# A minibinder against ribosomal protein uS5

## The starting design

The starting design was a 93-residue, three-helix minibinder against bacterial uS5, a protein of the small ribosomal subunit.

Target sequence: MKPALKRLIYDYHVERSECADLEERTVMIKRVAKVVKGGRRFGFTALVIAGDGQGHVGFGLGHAVEVPAAIKKGAELAKRQLVKIPMHGTTVPHEIWAKHGATKVMIKPAKPGTGIIANAALRAIAELAGIKDIRTKCLGARSAQNMVRAMFLGLLSMETPQSVLEKRGLTEDKLDYKPF

Starting binder sequence: HEEEEEIKRQIRSLTPRLVDLYQYMEDNGSTEADRAELKALLKQTKQLLEKMRAMTGSDNEDINKLFRMVEAMELFLADAEEEEEEERRRRRR

Folding the sequences together gives this model.
Amino acid sequence: MKPALKRLIYDYHVERSECADLEERTVMIKRVAKVVKGGRRFGFTALVIAGDGQGHVGFGLGHAVEVPAAIKKGAELAKRQLVKIPMHGTTVPHEIWAKHGATKVMIKPAKPGTGIIANAALRAIAELAGIKDIRTKCLGARSAQNMVRAMFLGLLSMETPQSVLEKRGLTEDKLDYKPF
Amino acid sequence: HEEEEEIKRQIRSLTPRLVDLYQYMEDNGSTEADRAELKALLKQTKQLLEKMRAMTGSDNEDINKLFRMVEAMELFLADAEEEEEEERRRRRR
């Protein structure tokens, strides 16, 4: 995982106890082989998104011999690695491009009523985060892992009026901000 | 009991084949034949899971997680079909 993304996840981390009821959604399963003494061992990896619909969302990769256990582990990791994403009303603060591996994701705010324009993996993130209106586009390789990581990198790299005020030591009344 | 164990065995037998096809399609793109095969495997798997749910109740967490896997693959399949429809429209211009 890209070091910049790891830092952002650490910086924006929220405790599960601070979140509303969490929902989870599996976005990818793959079969994996591990070479060990005595031959190959097979298992599954599951990518799970978790969120409370109130701006808190996370993802996790679980590995186990059977699919249900892989999903359980992925869900547990996602719920321990929740982050607060920047939001503005029903959408995101501004447009951004983010890249992870060979995957590039564009994220754009949208007016109320637009809905979520995203493929299934990115839609899961938006819905579980509580974003109602957003436009996305994916370029390059379309692996679910890279798409999810690129989406989180983009969302966590956005600036809000509050984050700008904190960086500049300003009060809110000195910031002229209109996201649309 | 014995019927339940047979259904579990069938699900365990189908799961690697289902996941391998899904992963192949994600990595390499898909033909209409690939999508039809995935759809058939998903239907078969879903029918077995519904039988298990009827026998063990709706609170079986392992069965519920397998339904989540099926749902993820159904959404992937819908994305793949939408991309083909967009390509067909582009060719008819």
């Amino acid at each position: 995982m890209k070091p910049a993304l790891k830092r952002l996840i650490y910086d924006y981390h929220v405790e599960r106890s601070e979140c509303a009821d969490l929902e989870e959604r599996t976005v990818m399963i793959k079969r994996v082989a591990k070479v060990v003494k005595g031959g190959r061992r097979f298992g599954f990896t599951a990518l799970v998104i978790a969120g409370d619909g109130q701006g808190h969302v996370g993802f996790g990769l679980g590995h186990a011999v059977e699919v249900p256990a892989a999903i359980k582990k992925g869900a547990e990791l996602a719920k321990r690695q929740l982050v607060k994403i920047p939001m503005h009303g029903t959408t995101v603060p501004h447009e951004i491009w983010a890249k992870h591996g060979a995957t590039k994701v564009m994220i754009k705010p949208a007016k109320p009523g637009t809905g979520i324009i995203a493929n299934a993996a990115l839609r899961a993130i938006a819905e579980l985060a509580g974003i109602k209106d957003i436009r996305t586009k994916c370029l390059g390789a379309r692996s679910a892992q890279n798409m999810v990581r690129a989406m989180f990198l983009g969302l966590l790299s956005m600036e809000t009026p509050q984050s700008v005020l904190e960086k500049r030591g300003l009060t809110e009344d000195k910031l002229d901000y209109k996201p649309f | 009991h014995e019927e339940e164990e047979e259904i579990k065995r069938q699900i365990r037998s189908l799961t690697p084949r289902l996941v391998d096809l899904y992963q192949y399609m994600e990595d390499n793109g898909s033909t209409e034949a690939d999508r039809a095969e995935l759809k058939a495997l998903l239907k078969q798997t879903k029918q077995l899971l519904e039988k298990m749910r009827a026998m063990t109740g709706s609170d079986n967490e392992d069965i519920n997680k397998l339904f989540r896997m099926v749902e993820a693959m159904e959404l992937f399949l819908a994305d793949a079909e939408e991309e083909e429809e967009e390509e067909r429209r582009r060719r008819r211009r």

All structures and outcomes here were computed with a structural model, so they are plausible predictions that no measurement has verified.

Binder helix 1 lay across target strand residues I29, K30, R31 and F44. Binder helix 3 ran from the target helix bearing V67, P68, I71 and K72, past target V27, to target loop residues N119, A120 and R142. Each variant was made by mutating the running best, initially this design, and was compared with it.

## Contacts around target R31, P68 and A120

The first variant was D20→E + Q23→K + L75→A. Binder D20 had formed a salt bridge with target R31, Q23 had touched target K30 and hydrogen-bonded to the R31 backbone, and L75 had rested against target A120. My read of the prediction was a large loss in affinity. The model could not place this binder reliably. A lysine beside target K30 and R31 may have been repelled, but the three mutations were not separated.

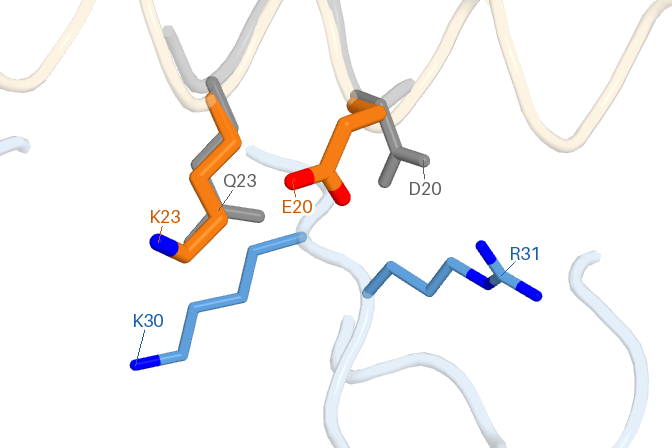
Q23→K and D20→E laid onto the earlier design's pose, with old side chains in gray, new ones in orange, and target K30 and R31 in blue. Dashes in these pictures mark polar contacts in a single prediction; the description keeps to bonds found in a majority of the models.

P16→D + D62→K + D79→T changed residues that had touched target R31, P68 and N119, respectively; binder D79 had also hydrogen-bonded to the backbone of target A120. The predicted classification was strongly affinity-reducing. No dependable pose emerged. Reversing the charge at 62 or disturbing the hydrogen bond at 79 could each have contributed.

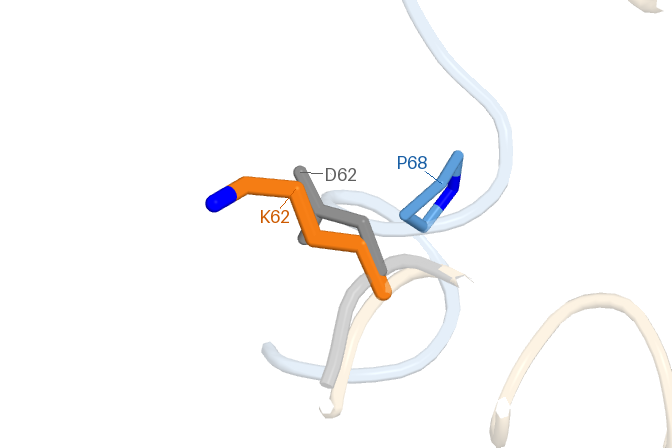
D62→K laid onto the earlier design's pose, beside target P68.

S58→P altered a binder loop residue with no steady target contact. Its predicted binding was weaker than that of the running best, and its placement was uncertain. Contacts did not explain this, though proline may have restricted the loop leading into helix 3.

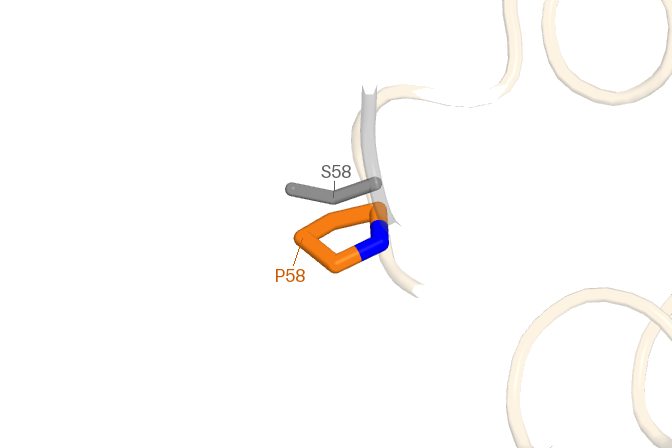
S58→P, with no target residue near enough to draw.

M69→Y replaced a binder methionine that lay against target I29 and V67. I read the computed result as a large loss in affinity. The binder no longer settled into a clear pose. This hydrophobic patch probably accommodated a slim, flexible side chain better than a rigid ring with a polar tip.

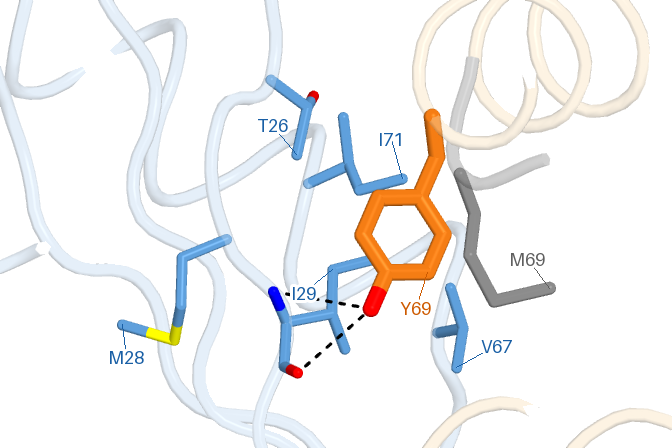
M69→Y among target T26, M28, I29, V67 and I71.

K65→L replaced a binder lysine that had touched target P68, I71 and K72. The model classed it as strongly affinity-enhancing, and it became the running best. Leucine kept the contacts with P68 and I71, while binder E61 gained a salt bridge to target K72 and binder R68 lay less closely against target E24. Leucine likely suited the nonpolar surface, and it also removed a positive charge from beside K72.

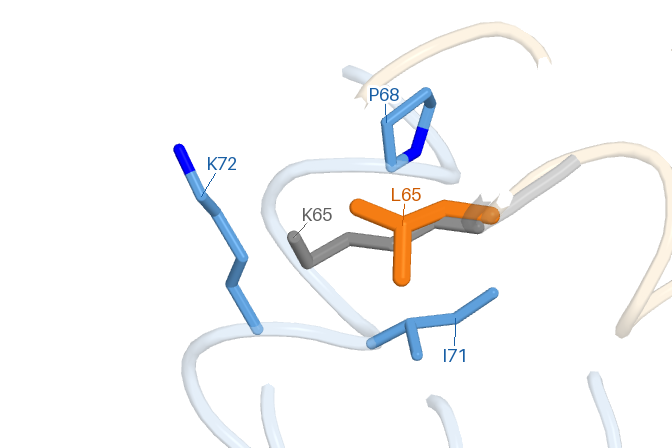
K65→L beside target P68, I71 and K72.

## The charged rim and the patch around target V67

In D62→E + L75→N + E83→D, the old residues had contacted target P68, A120 and R142, respectively, the last through a salt bridge. Modelled binding was on par with the running best, and the mutations were not kept. All three contacts survived, and binder A72 gained one with target T26. Preserving both negative charges probably helped, and position 75 apparently did not require leucine.

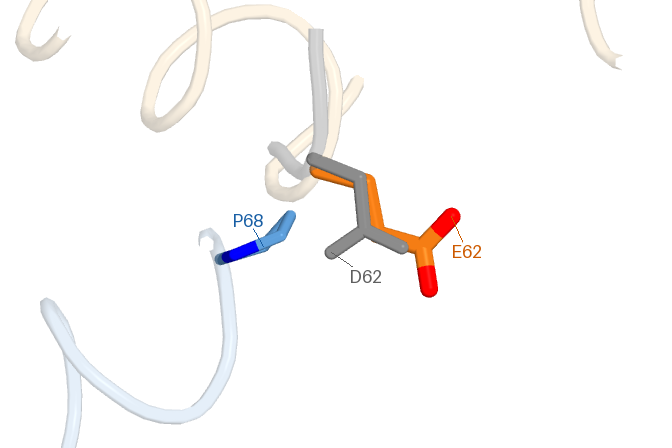
D62→E next to target P68.

R12→K changed the binder's salt-bridge partner for target E66. My read was no real difference in predicted affinity, so arginine stayed. Lysine made the same bridge, and binder E26 picked up a contact with target S143. Either positive side chain seemed adequate.

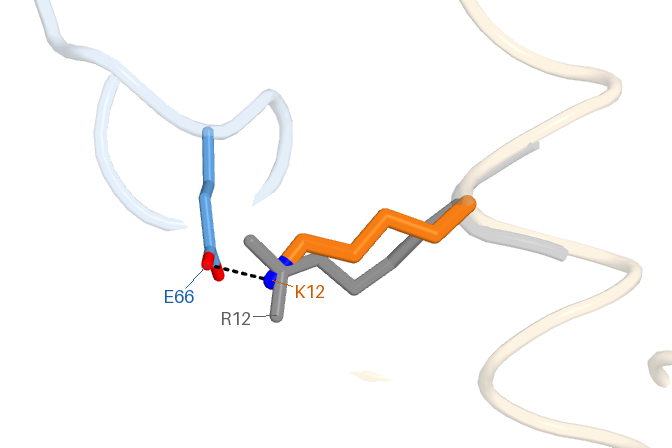
R12→K next to target E66.

K39→R + L65→K + L66→G combined a helix 2 position lacking steady target contact with two binder leucines: L65 had met target P68 and I71, and L66 target V67 and P68. The computed classification was strongly affinity-reducing, with no trustworthy pose. The variant undid the earlier favorable mutation, and glycine probably added to the cost by removing a nonpolar side chain and loosening the helix.

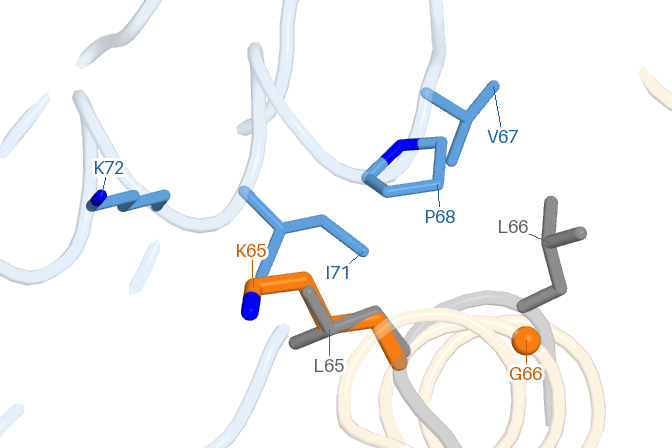
L65→K and L66→G facing target V67, P68, I71 and K72.

Before M69→N + L75→F + E86→S, binder M69 had touched target I29 and V67, L75 had touched target A120, and E86 had no steady partner. Predicted binding was far weaker than that of the running best, and the pose was unresolved. A short, polar asparagine would cover the hydrophobic patch poorly, consistent with the earlier sensitivity of position 69, although the other mutations may have mattered.

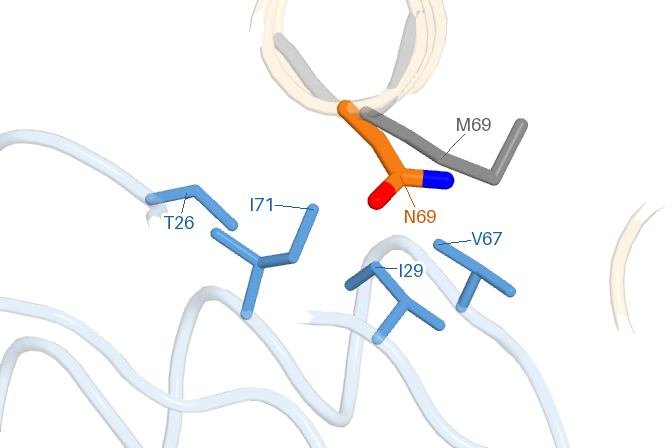
M69→N laid onto the earlier design's pose, with target T26, I29, V67 and I71.

E26→D + R68→H + E86→L changed binder E26, hydrogen-bonded to the backbone of target A144; binder R68, salt-bridged to target E24; and the unengaged E86. I read the prediction as a loss in affinity. D26 only grazed target R142 and A144, H68 only grazed target T26, and L86 found no partner. Binder A72 gained contact with T26, but the shorter side chains at 26 and 68 seemed unable to maintain their polar links.

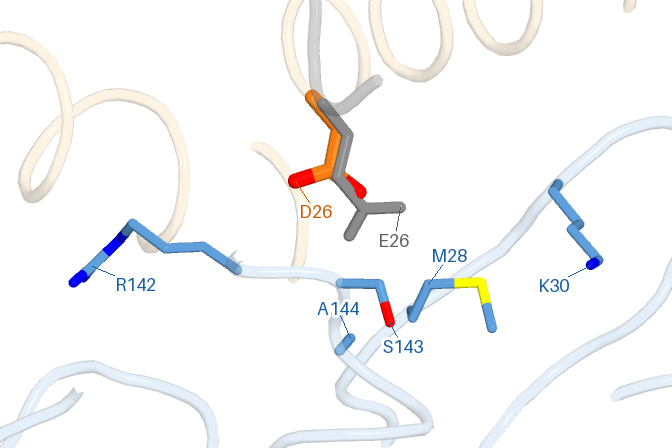
E26→D near target M28, K30, R142, S143 and A144.

R90→W replaced a binder arginine close to the like charge of target K137. It was classed as affinity-neutral in the model and was not retained. Tryptophan made no lasting contact, suggesting that any repulsion at this end had mattered little.

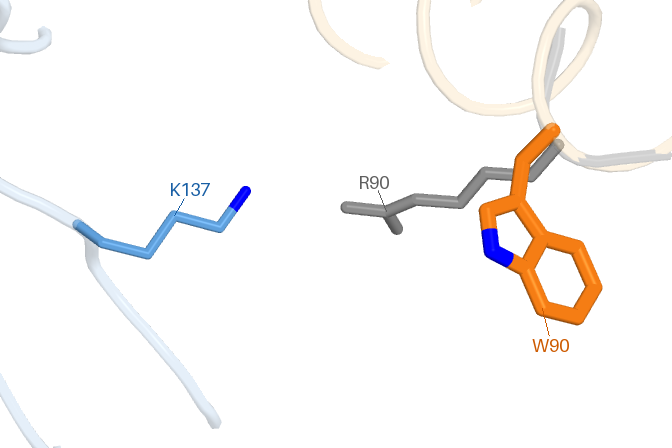
R90→W near target K137.

## The target strands and their flanks

In R12→E + Q23→A + A72→V, binder R12 had paired with target E66, Q23 had engaged target K30 and the R31 backbone, and A72 had touched target V27. Binding was predicted to be weaker than that of the running best. E12 now faced a like charge, and A23 scarcely reached K30. Those changes likely outweighed V72's contacts with target T26 and V27 and new salt bridges from binder D27 and D62 to target K30 and K72.

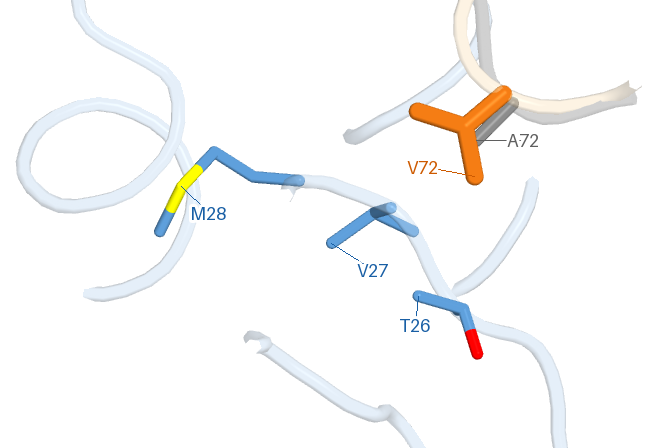
A72→V beside target T26, V27 and M28.

T15→R replaced a binder threonine resting against target F44. My read was a large predicted loss in affinity. Arginine bridged to target E66 and touched P68, and binder Y22, Q23 and D27 gained strand contacts. However, binder R12, P16 and V19 lost their respective interactions with target E66, R31 and I29. The long side chain probably competed for E66 and shifted helix 1, so its new salt bridge came at the expense of the existing fit.

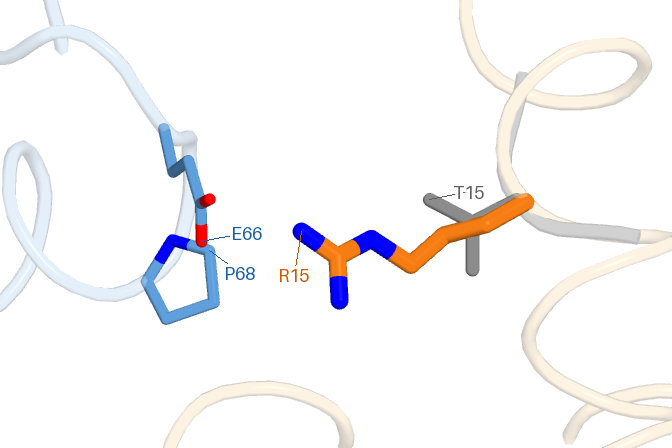
T15→R with target E66 and P68, the old binder laid onto the new pose.

E26→M + A72→N + E83→D altered residues that had engaged the target's A144 backbone, V27 and R142, respectively. The predicted class was strongly affinity-reducing. M26 and D83 held no steady contacts, and N72 merely brushed target T26. Binder Q23 lost its hydrogen bond, R68 its salt bridge and M69 its contact with target V67, despite gains at binder D20 and D62. Since E83→D had been tolerated earlier, the other two mutations were likelier causes.

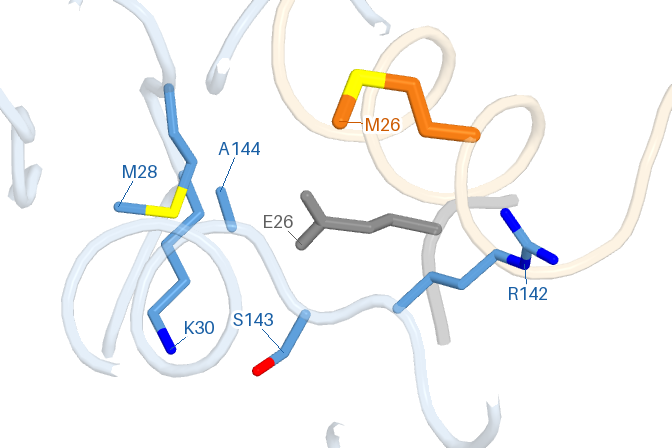
E26→M near target M28, K30, R142, S143 and A144.

Before V19→I + E26→Y + D79→V, binder V19 had nestled among target I29, K30, R31 and F44, while E26 and D79 had hydrogen-bonded to the target backbone at A144 and A120. Computed binding was far weaker than that of the running best. I19 kept the same neighbors and Y26 lay against A144, but V79 hardly reached A120, and binder A72 lost target V27. Losing both hydrogen bonds was a plausible cause, though crowding at 19 could not be excluded.

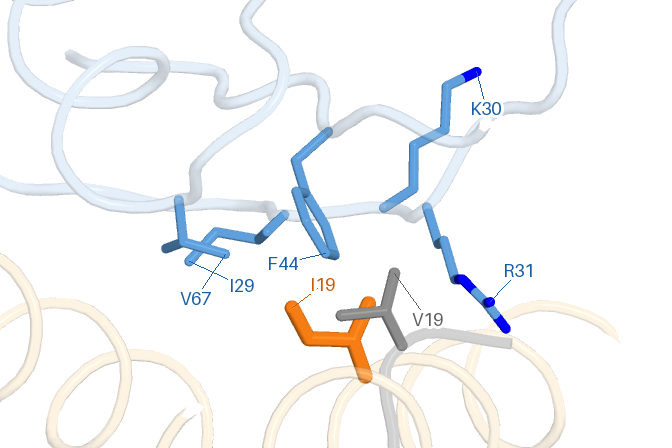
V19→I among target I29, K30, R31, F44 and V67.

In P16→V + L66→Y + A72→M, binder P16 had touched target R31, L66 target V67 and P68, and A72 target V27. I read the prediction as a gain in affinity, and this became the running best. V16 kept R31, Y66 kept only P68, and M72 stretched across target T26, V27, M28 and I29. Binder R12 settled against target E66, and T15 reached target V67. Methionine may have covered the strand better, and removing proline may have steadied helix 1, but no mutation was tested alone.

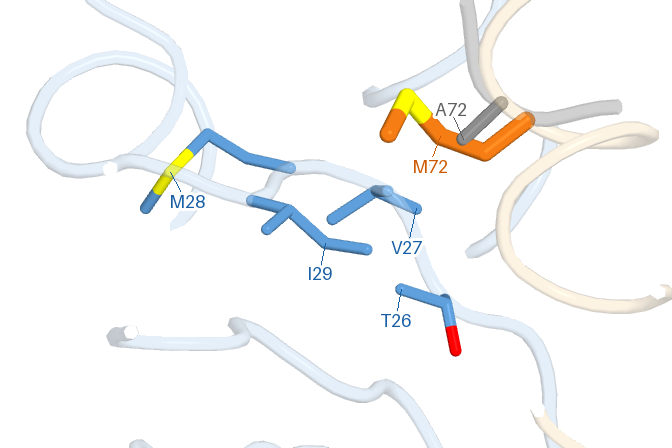
A72→M along target T26, V27, M28 and I29.

## Binder helix 2 and the target R142 loop

Q44→Y changed a binder helix 2 residue without a steady target contact. Its modelled classification was affinity-neutral, and it was not adopted. Tyrosine also found no partner, presumably because it sat away from the interface.

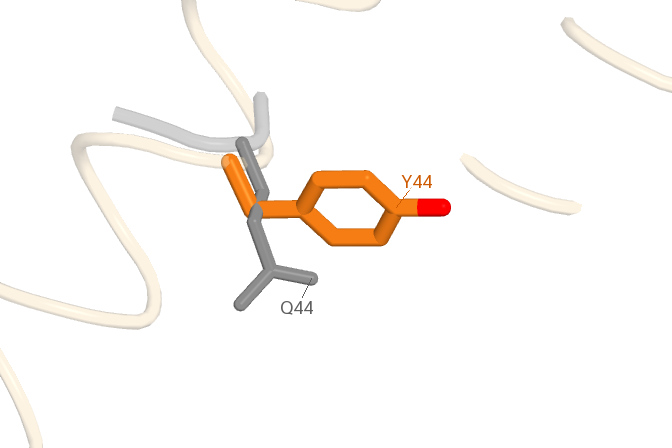
Q44→Y, with no target residue close enough to draw.

E83→D, this time alone, shortened the binder residue salt-bridged to target R142. Predicted binding was on par with the running best, so glutamate stayed. Aspartate preserved the bridge, suggesting that either length could serve.

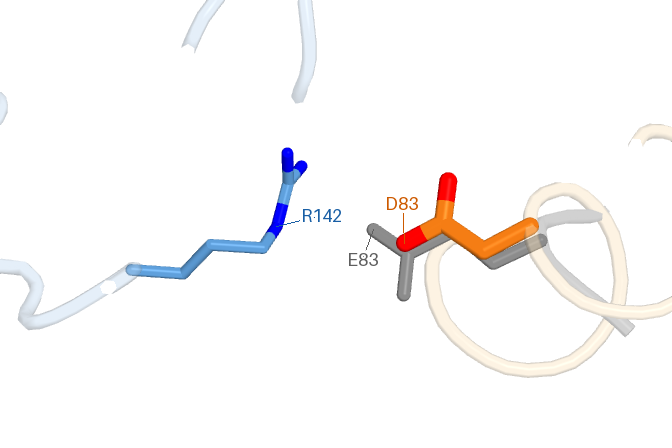
E83→D next to target R142.

## The whole interface

The best design overall carried P16→V + K65→L + L66→Y + A72→M. It had a confidently modelled interface and was predicted to bind far better than the starting design.

Final binder sequence: HEEEEEIKRQIRSLTVRLVDLYQYMEDNGSTEADRAELKALLKQTKQLLEKMRAMTGSDNEDINLYFRMVEMMELFLADAEEEEEEERRRRRR

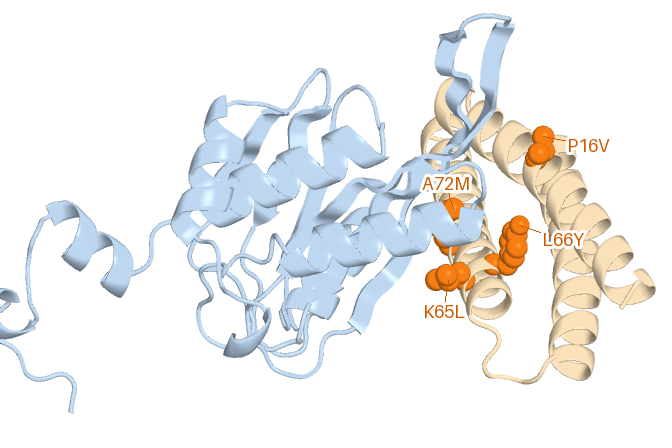
The final complex, with the target in pale blue, the binder in pale orange, and side chains that differ from the start as orange spheres.

The predictions favored a nonpolar face on binder helix 3: leucine at 65 against target P68 and I71, and methionine at 69 against target I29 and V67. Both were supported by single mutations. Methionine at 72, tyrosine at 66 and valine at 16 were favored only as a group. On helix 1, compact T15 and V19 sat against target F44.

Around that center, the predictions favored a positive residue at binder 12 for target E66, and acids at 20, 61 and 83 for target R31, K72 and R142. Binder Q23, E26 and D79, each seen hydrogen-bonding to target backbone, appeared worth keeping, though only combined mutations tested them. The choices to avoid, by these predictions, were arginine at 15, proline at 58, lysine at 65 and tyrosine at 69, and less certainly glycine at 66 or asparagine at 69 or 72.